The starting design is an antibody Fv modelled against the molecular chaperone DnaJ from Cytophagia, possibly just one domain of it.

Target: MTWKEYLISKKIDPDRFKSGNNRLFREFDLLFSQVHPDSFTAQKLYLINKIRRLYKLEPEDKKTVEAPAKKPKPKMAPRIKK

Starting design: VH: QVQLQESGPGLVKPSETLSLTCTVSGGSISSEFIEWGWIRQPPGKGLEWIGSILGEEPTDYNPSLKSRVTISVDTSKNQFSLKMNSMTAADTAVYYCARDGNTFGSPLSDSDVDGFAYWGQGTLVTVSS VL: QSALTQPPSVSGAPGQRVAISCTGSSADSDDEILWHWYQQLPRTAPKLLIYGSSNRPSGVPDRFSGSQSGTSASLVITGLQPEDEADYFCQSDDGFTGLYVFGTGTKVTVL

This is the structural model for those sequences.
């Protein structure tokens, strides 16, 4: 599983993240390459949650390994949605 | 070490707008992934999250308050502010500003925590005619 | 917008164990909900006690522990001390919606 595939599975737009903060994008990519994806999630979920709030994946890019979470309304637009 | 200090009027008339400012010292408010929040507590009651700003945007608001709340940032003064319109007696509370414990300094570091780790001292706002 | 449900009060003698439940809405079970706990001593600002459901910030004694199961969280205080007499609030952190909800609060009384 690639870093971009992981981001999509967590409903994060990889291109927006890479453009928005390329340093963190690359540092997370490095960390992700060193651990199993489940271990990465267990260790970093609170950071991934904040990255999602900033760089939310739009619906047409929803090619994920996992189905979208059922409860939340998709935040695809407007959490930027103020 | 990060410190937060609320400032603003302690008394607001009904229907008026509350304006509070949180001054941040010991750290920069413009840090990208840091969350800054406003929380209030009516006397003798529980905590209520009002809203937060993550980096510069987006801003998240408590849905029950969203129609009358605005949170903004002034990076030149290292401050973030709360405006709440149409104040009523039910809005009498201690108002806190707070910051999460996350810095995103390096994702390879385990020094970050989450949740609201830094709080101002709180300021009582009374709504009275 | 409903607060998370906590018992209004619990009490115990010094050295005893108390537990505080936090139940609420609303996240689906495979989820990015994290839970935080705050201690509030009289006339002070809240203090972060537990973050991410079970982690203690530096300086928090290990007699405080947190856990989650489904849409619920629990705070346990073992070896109860007089200084633990305070109000305790849970907070849900919905990582998908970005919304936070505090619990109704629990007053811990040390007998």
């Amino acid at each position: 599983m690639t870093w971009k595939e992981y981001l999509i599975s967590k409903k994060i737009d990889p291109d927006r993240f890479k453009s928005g903060n390329n340093r963190l994008f690359r540092e997370f990519d490095l960390l992700f390459s060193q651990v199993h994806p489940d271990s990465f999630t267990a260790q970093k979920l609170y950071l991934i949650n904040k990255i999602r709030r900033l760089y939310k994946l739009e619906p047409e890019d929803k090619k994920t390994v996992e189905a979208p979470a059922k409860k939340p309304k998709p935040k695809m637009a407007p959490r930027i949605k103020k | 070490q990060v410190q937060l200090q609320e400032s603003g009027p302690g008394l607001v008339k009904p229907s008026e707008t509350l304006s509070l400012t949180c001054t941040v010292s010991g750290g920069s408010i413009s840090s990208e992934f840091i969350e800054w929040g406003w929380i209030r507590q009516p006397p003798g009651k529980g905590l209520e999250w009002i809203g937060s700003i993550l980096g510069e945007e987006p801003t998240d608001y408590n849905p029950s308050l969203k129609s009358r709340v605005t949170i903004s940032v002034d990076t030149s003064k290292n401050q973030f502010s709360l405006k709440m319109n149409s104040m009523t007696a039910a809005d009498t509370a201690v108002y806190y500003c707070a910051r999460d414990g996350n810095t995103f300094g390096s994702p390879l570091s385990d020094s970050d925590v989450d949740g609201f780790a830094y709080w101002g001292q709180g300021t009582l706002v009374t709504v009275s005619s | 917008q409903s607060a998370l449900t906590q018992p209004p009060s619990v009490s115990g003698a010094p050295g005893q164990r108390v537990a505080i439940s936090c139940t609420g809405s609303s996240a689906d079970s495979d989820d990015e909900i994290l839970w935080h706990w705050y201690q509030q001593l009289p006339r002070t600002a809240p203090k972060l006690l537990i973050y991410g459901s079970s982690n203690r910030p530096s300086g928090v004694p290990d007699r405080f522990s947190g856990s989650q199961s489904g849409t619920s969280a629990s705070l346990v205080i073992t070896g109860l001390q007089p200084e633990d007499e305070a109000d305790y609030f849970c907070q849900s952190d919905d990582g998908f919606t970005g919304l936070y909800v505090f619990g109704t609060g629990t007053k811990v009384t040390v007998l």

Every complex here is a computer model, and every binding outcome is a prediction drawn from those models, not a measurement. Numbering runs sequentially along each chain. Binder residues carry VH or VL, and residues without a chain label belong to the target.

The Fv sits on a largely helical surface with both greasy and positively charged patches. VH F33, VH F104, VH P107 and VH L108 cover a hydrophobic area that includes target L24, F28, L31, L47 and L54. VH E35, VH D60 and VH D100 form salt bridges with target K50 and R53. Meanwhile, VL L34 rests on target L45 and Y46, VL F96 lies against K11 and R52, and VL E32 pairs with K10 and R52.

## Aspartate to glutamate in CDR-H3

Q: What does VH D114E do?

A: Predicted affinity is about the same. The longer acid still rests on target Y46 and adds a salt bridge to R79. The pose shifts, though, and VH L108 loses target L31, so gains and losses may cancel. The starting design remains the running best.

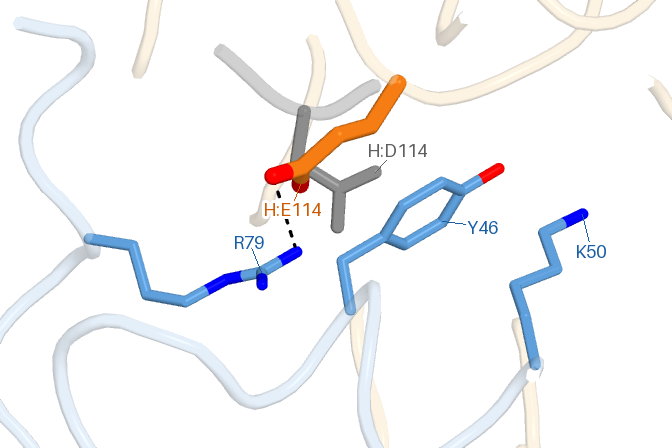
VH D114E with target Y46, K50 and R79, showing the old side chain in gray, the new one in orange and target residues in blue. The close-ups each come from a single predicted structure, whose polar contacts are dashed; some don't hold up in repeat predictions, and the text doesn't count them.

## Glutamate to aspartate in CDR-H2

Q: Does VH E57D matter?

A: It makes little difference to predicted binding. The glutamate only grazes target L54, and the shorter aspartate has no lasting contact, so there seems to be little at stake. The substitution is dropped.

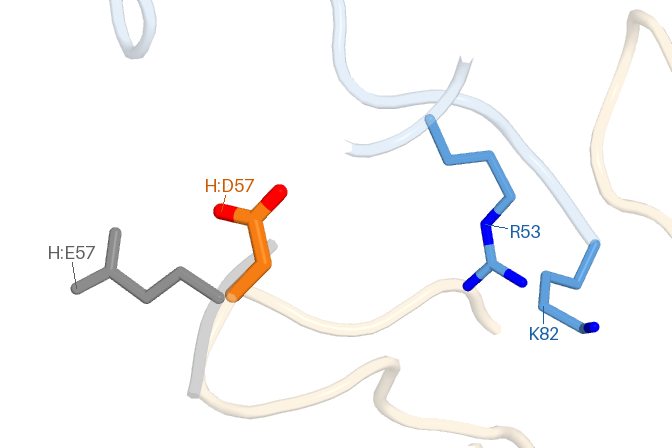
VH E57D with target R53 and K82.

## Leucine to phenylalanine in CDR-H3

Q: How does VH L108F fare?

A: Predicted affinity increases. Leucine touches only target L31, whereas phenylalanine, in a shifted pose, spreads across E27, L30 and L31. The broad ring probably buries more of this helix's nonpolar surface. This variant becomes the running best.

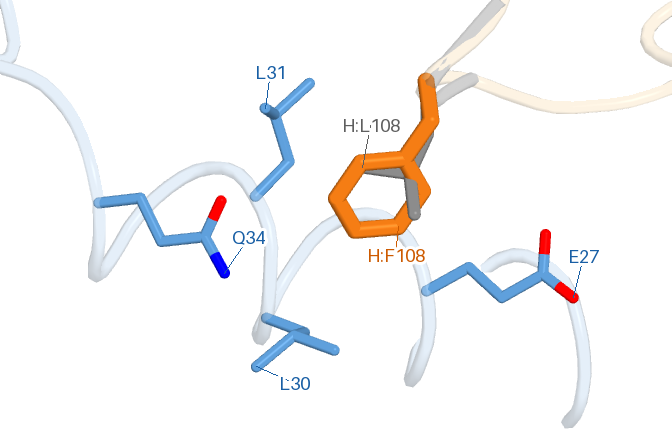
VH L108F with target E27, L30, L31 and Q34.

## Asparagine and serine in VH

Q: What happens with VH T59N and VH G105S together?

A: Predicted binding holds level. VH 59 has no stable target contact as either residue. VH G105 only brushes target R23 and E27, and with serine there is a backbone hydrogen bond to R23. The starting design has that bond with glycine, so it needs no side chain. Neither substitution is kept.

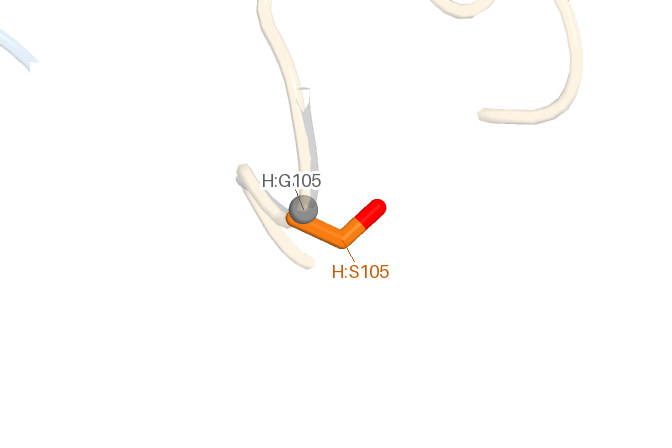
VH G105S, with no target residue near enough to draw.

## Serine to glycine in CDR-L1

Q: What is the effect of VL S26G?

A: By the model, the variant is about as likely to bind. The pose moves, but neither residue holds on to the target, which fits the flat result. Serine stays.

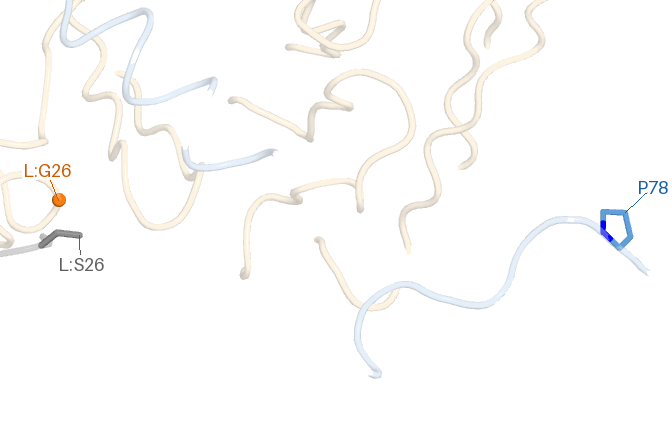
VL S26G with target P78.

## A substitution in each chain

Q: What comes of pairing VH P58T with VL D31Y?

A: The pair is predicted to improve binding. VL D31 hardly reaches target L45 and R79, while the tyrosine lies against K11 and R52, whose long side chains offer a ring good packing surfaces. VH 58 goes from no steady contact to a light touch on target R53 and L54.

The pose also shifts: VL N55 gains a hydrogen bond to target Y46, and VL E32 loses its salt bridge to R52. The tyrosine has the more obvious contacts, but the credit cannot be divided. Both substitutions join the running best.

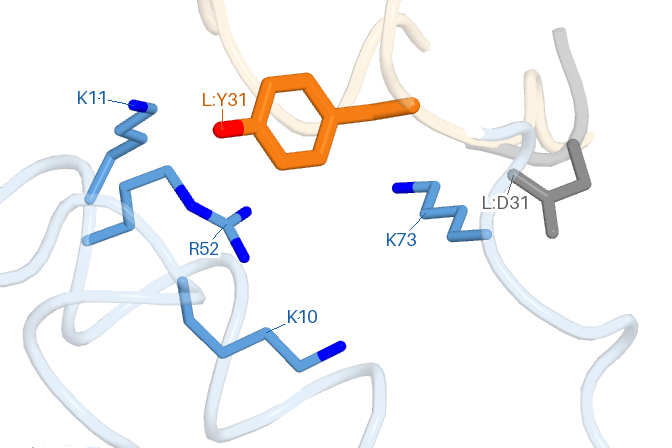
VL D31Y with target K10, K11, R52 and K73, with the old binder laid onto the new pose.

## Aspartate to serine in CDR-H3

Q: How does the design respond to VH D114S?

A: Predicted affinity decreases. In the running best, the aspartate touches target Y46 and forms a salt bridge with K50. Serine keeps only the Y46 contact, and in the shifted pose VL Y51 and VL N55 both let go of that tyrosine. Since glutamate is tolerated here, the negative charge seems to be what counts. Aspartate stays.

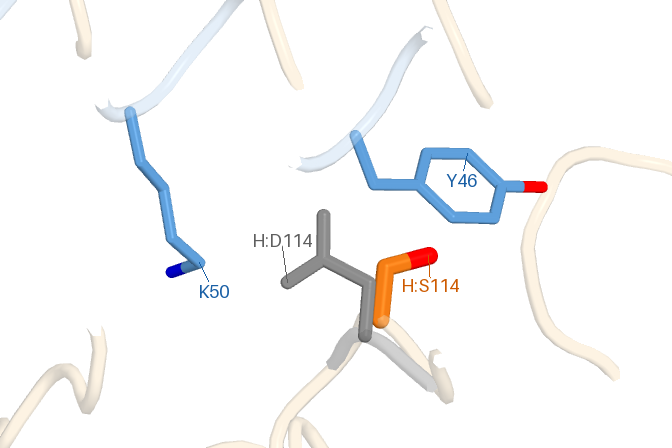
VH D114S with target Y46 and K50.

## Glycine to aspartate in CDR-L3

Q: What does VL G98D bring?

A: It is predicted to impair binding. Glycine only skims target R53, whereas aspartate presses against it and forms a salt bridge with K56. Elsewhere, however, contacts with target Y46, L47 and L54 are lost. The new charge pair may not repay that packing, or the loop may need glycine's flexibility. The variant is set aside.

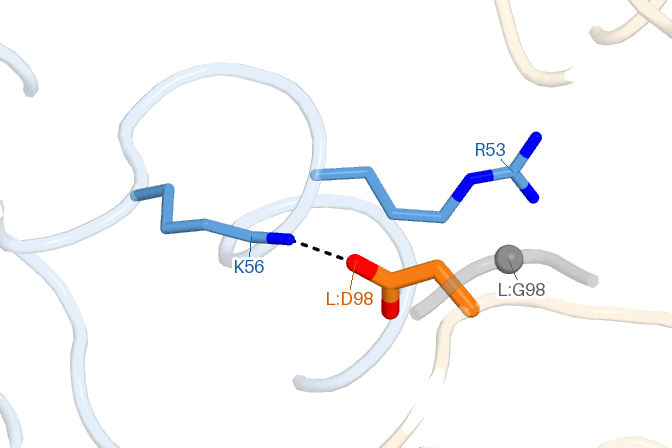
VL G98D with target R53 and K56.

## Tyrosine to lysine in CDR-L3

Q: Does VL Y100K change the prediction?

A: Predicted affinity is roughly unchanged. A hydrogen bond to target R53 gives way to a positive charge beside that arginine, and the pose shifts. Repulsion might be expected, and the contacts do not explain the lack of a penalty. Tyrosine is retained.

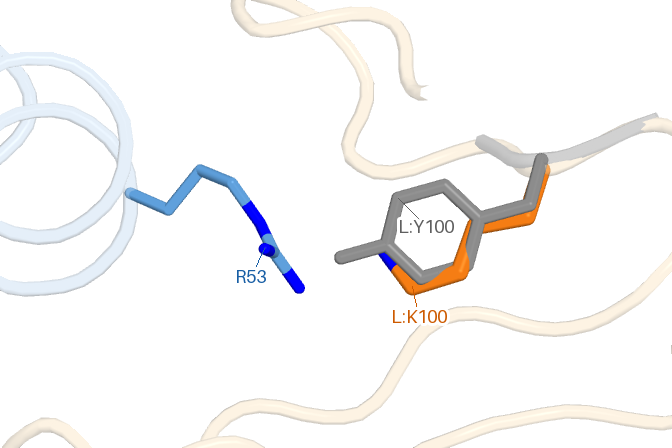
VL Y100K with target R53, with the old binder laid onto the new pose.

## Glycine to valine in CDR-H3

Q: Where does VH G105V leave the design?

A: It is more likely to bind, by the model. Neither residue has a steady target contact here, so direct contacts cannot explain the gain. Elsewhere, VH F33 gains a backbone hydrogen bond to target K50 and VH F108 regains L30, while VH E35 loses its salt bridge to K50. Branched valine may restrain the loop in a way that glycine and the earlier serine do not. This variant is the new running best.

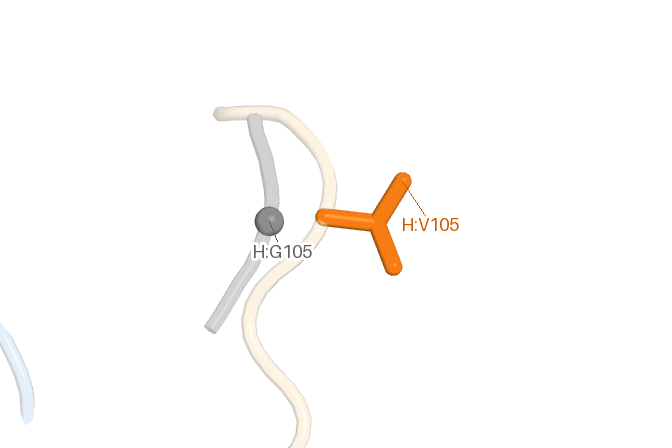
VH G105V, with no target residue near enough to draw.

## Phenylalanine to leucine in CDR-H1

Q: What follows from VH F33L?

A: Predicted binding stays about level. Phenylalanine reaches target L24, L47, K50, I51 and L54, and leucine keeps only L47 and K50. A salt bridge from VH D114 to K50 and packing of VL L34 on L45 both return, and may compensate. The running best keeps phenylalanine.

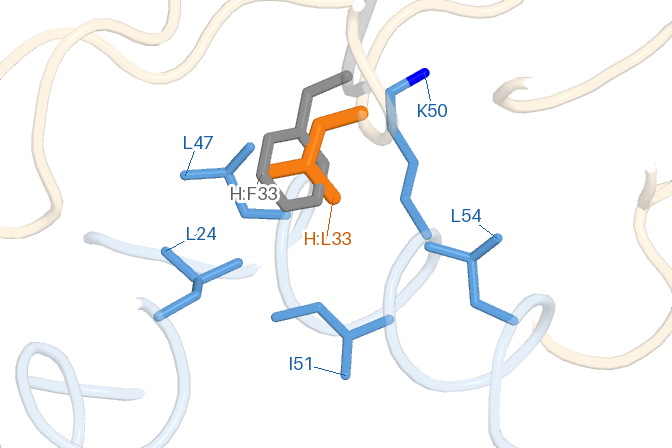
VH F33L with target L24, L47, K50, I51 and L54.

## Aspartate to asparagine in CDR-L1

Q: What does removing a charge with VL D30N do?

A: Predicted affinity barely moves. Neither residue engages the target steadily, so this charge appears dispensable, although neighbouring VL Y31 loses its contact with K11. The substitution is not carried forward.

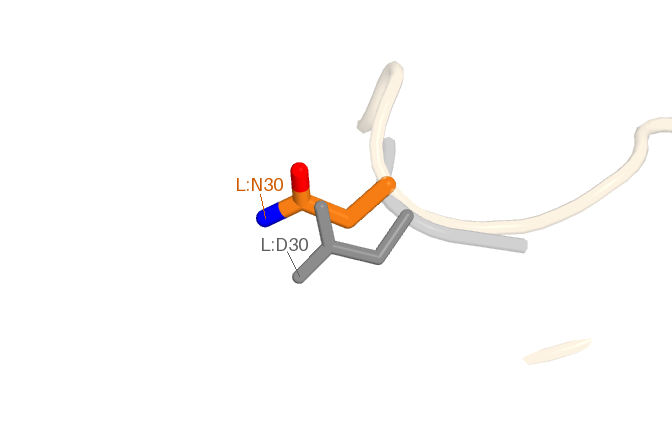
VL D30N, with the old binder laid onto the new pose and no target residue near enough to draw.

## Proline to alanine in CDR-H3

Q: How does VH P107A compare?

A: The model finds it about as likely to bind. Alanine loses target L24 but keeps the packing on E27 and F28 and the backbone hydrogen bond to K44. It adds a backbone bond to E27, plausibly through the NH that proline lacks. The trade looks even, and proline stays.

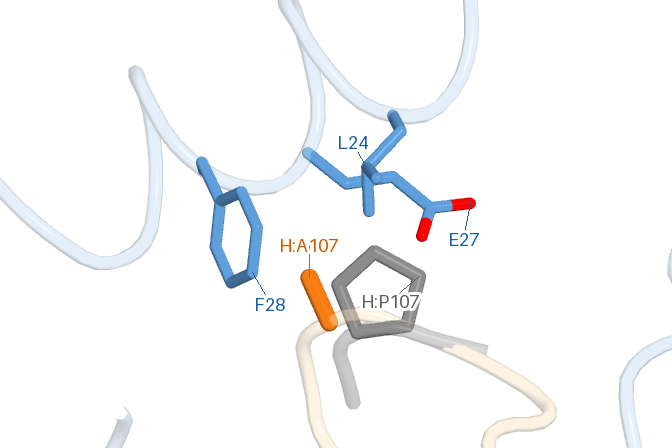
VH P107A with target L24, E27 and F28, with the old binder laid onto the new pose.

## Tyrosine to phenylalanine in CDR-L3

Q: What is the result of VL Y100F?

A: There is no clear change in predicted binding. Without the hydroxyl, the hydrogen bond to target R53 disappears and the ring makes only a glancing contact. Together with the lysine variant, this suggests the bond contributes little. The running best is unchanged.

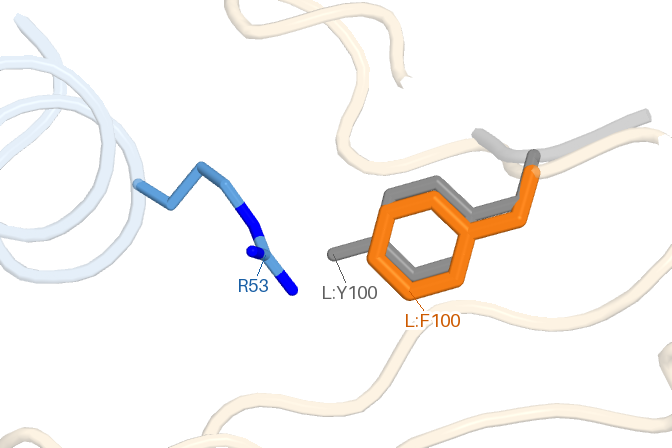
VL Y100F with target R53.

## Phenylalanine to leucine in CDR-H3

Q: How does VH F104L turn out?

A: Predicted affinity decreases. Phenylalanine sits on target L24 and L47, and leucine touches these plus F28, K50 and I51. But the pose shifts, parting VH E32 from target L54, VH F33 from K50 and VL Y31 from K11. The ring may seat the whole Fv better, even with a narrower reach of its own. Phenylalanine is kept.

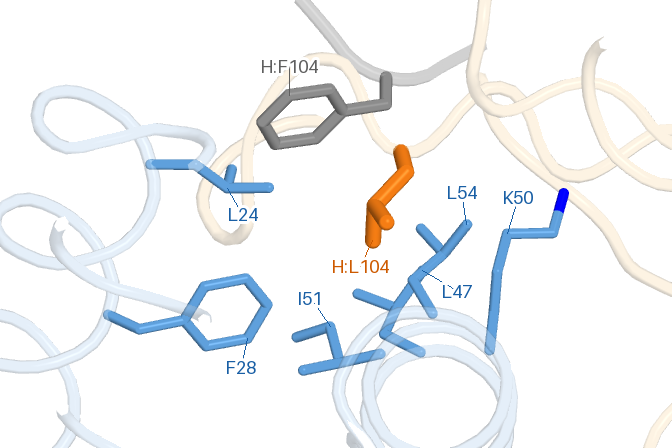
VH F104L with target L24, F28, L47, K50, I51 and L54, with the old binder laid onto the new pose.

## Tyrosine to arginine in CDR-L1

Q: What happens with VL Y31R?

A: The variant is less likely to bind, by the model. Tyrosine lies against target K11 and R52, while arginine finds no stable partner, perhaps because those positive charges repel it. The pose shifts, and VL Y51 and VL N55 lose target Y46. With the original aspartate also making little contact, this suggests the site suits a ring. Tyrosine stays.

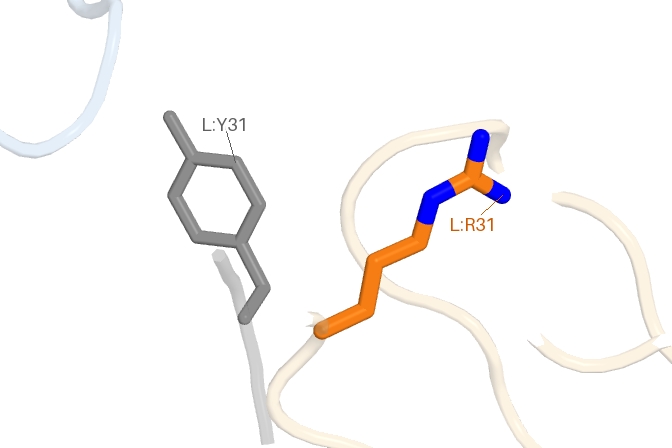
VL Y31R, with the old binder laid onto the new pose and no target residue near enough to draw.

## Glycine to aspartate in CDR-L2

Q: What does VL G52D do?

A: This substitution is predicted to impair binding. Both residues only graze target Y46, so the local contacts do not explain it. Farther away, VH F33 loses its packing on target L47 and K50 and its backbone bond to K50, which may outweigh a regained salt bridge from VH E35 to K50. Glycine is retained.

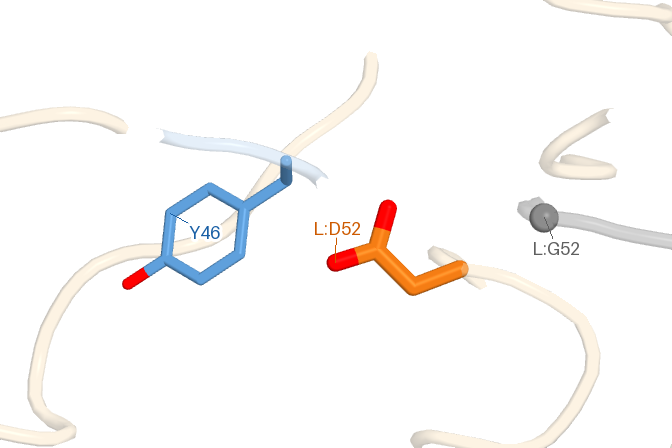
VL G52D with target Y46.

## What this target wants

The overall best design carries VH P58T, VH G105V, VH L108F and VL D31Y. It is predicted to bind far better than the starting design, though the modelled interface is only moderately confident.

Final design: VH: QVQLQESGPGLVKPSETLSLTCTVSGGSISSEFIEWGWIRQPPGKGLEWIGSILGEETTDYNPSLKSRVTISVDTSKNQFSLKMNSMTAADTAVYYCARDGNTFVSPFSDSDVDGFAYWGQGTLVTVSS VL: QSALTQPPSVSGAPGQRVAISCTGSSADSDYEILWHWYQQLPRTAPKLLIYGSSNRPSGVPDRFSGSQSGTSASLVITGLQPEDEADYFCQSDDGFTGLYVFGTGTKVTVL

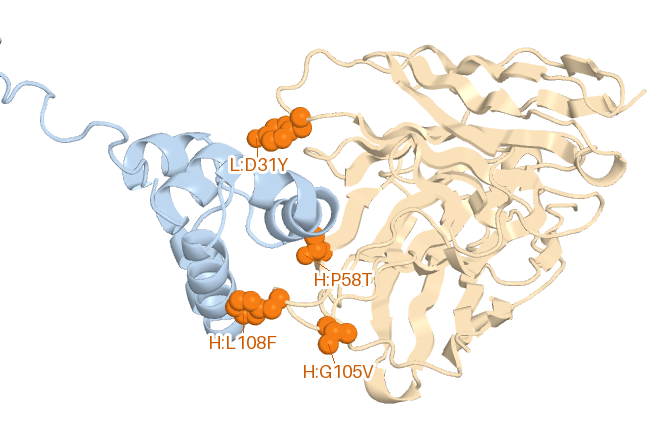
The final complex, with the target in pale blue, the binder in pale orange and side chains that differ from the start as orange spheres.

The predictions favor aromatic rings at key points: VH F104 on target L24 and L47, VH F108 on L30 and L31, and VL Y31 alongside VL F96 on K11 and R52. VH F33 and VH P107 also cover the hydrophobic patch, but tolerate leucine and alanine respectively. Valine is favored at VH 105, possibly for its effect on loop shape.

The models also favor an acid at VH 114, beside target Y46 and K50. The untested acids VH E35 and VH D60 pair with R53, and VH D100 with K50. Contacts from VL Y51 and VL N55 to target Y46 look worth preserving, since several variants with lower predicted affinity lose one or both. VL 100 is permissive, and the substitutions tried at VH 57, VL 26 and VL 30 matter little.

The predictions argue against leucine at VH 104, serine at VH 114, arginine at VL 31, and aspartate in place of the glycines at VL 52 and VL 98. Even on this positively charged surface, they favor preserving the existing packing over adding an acid wherever one might fit.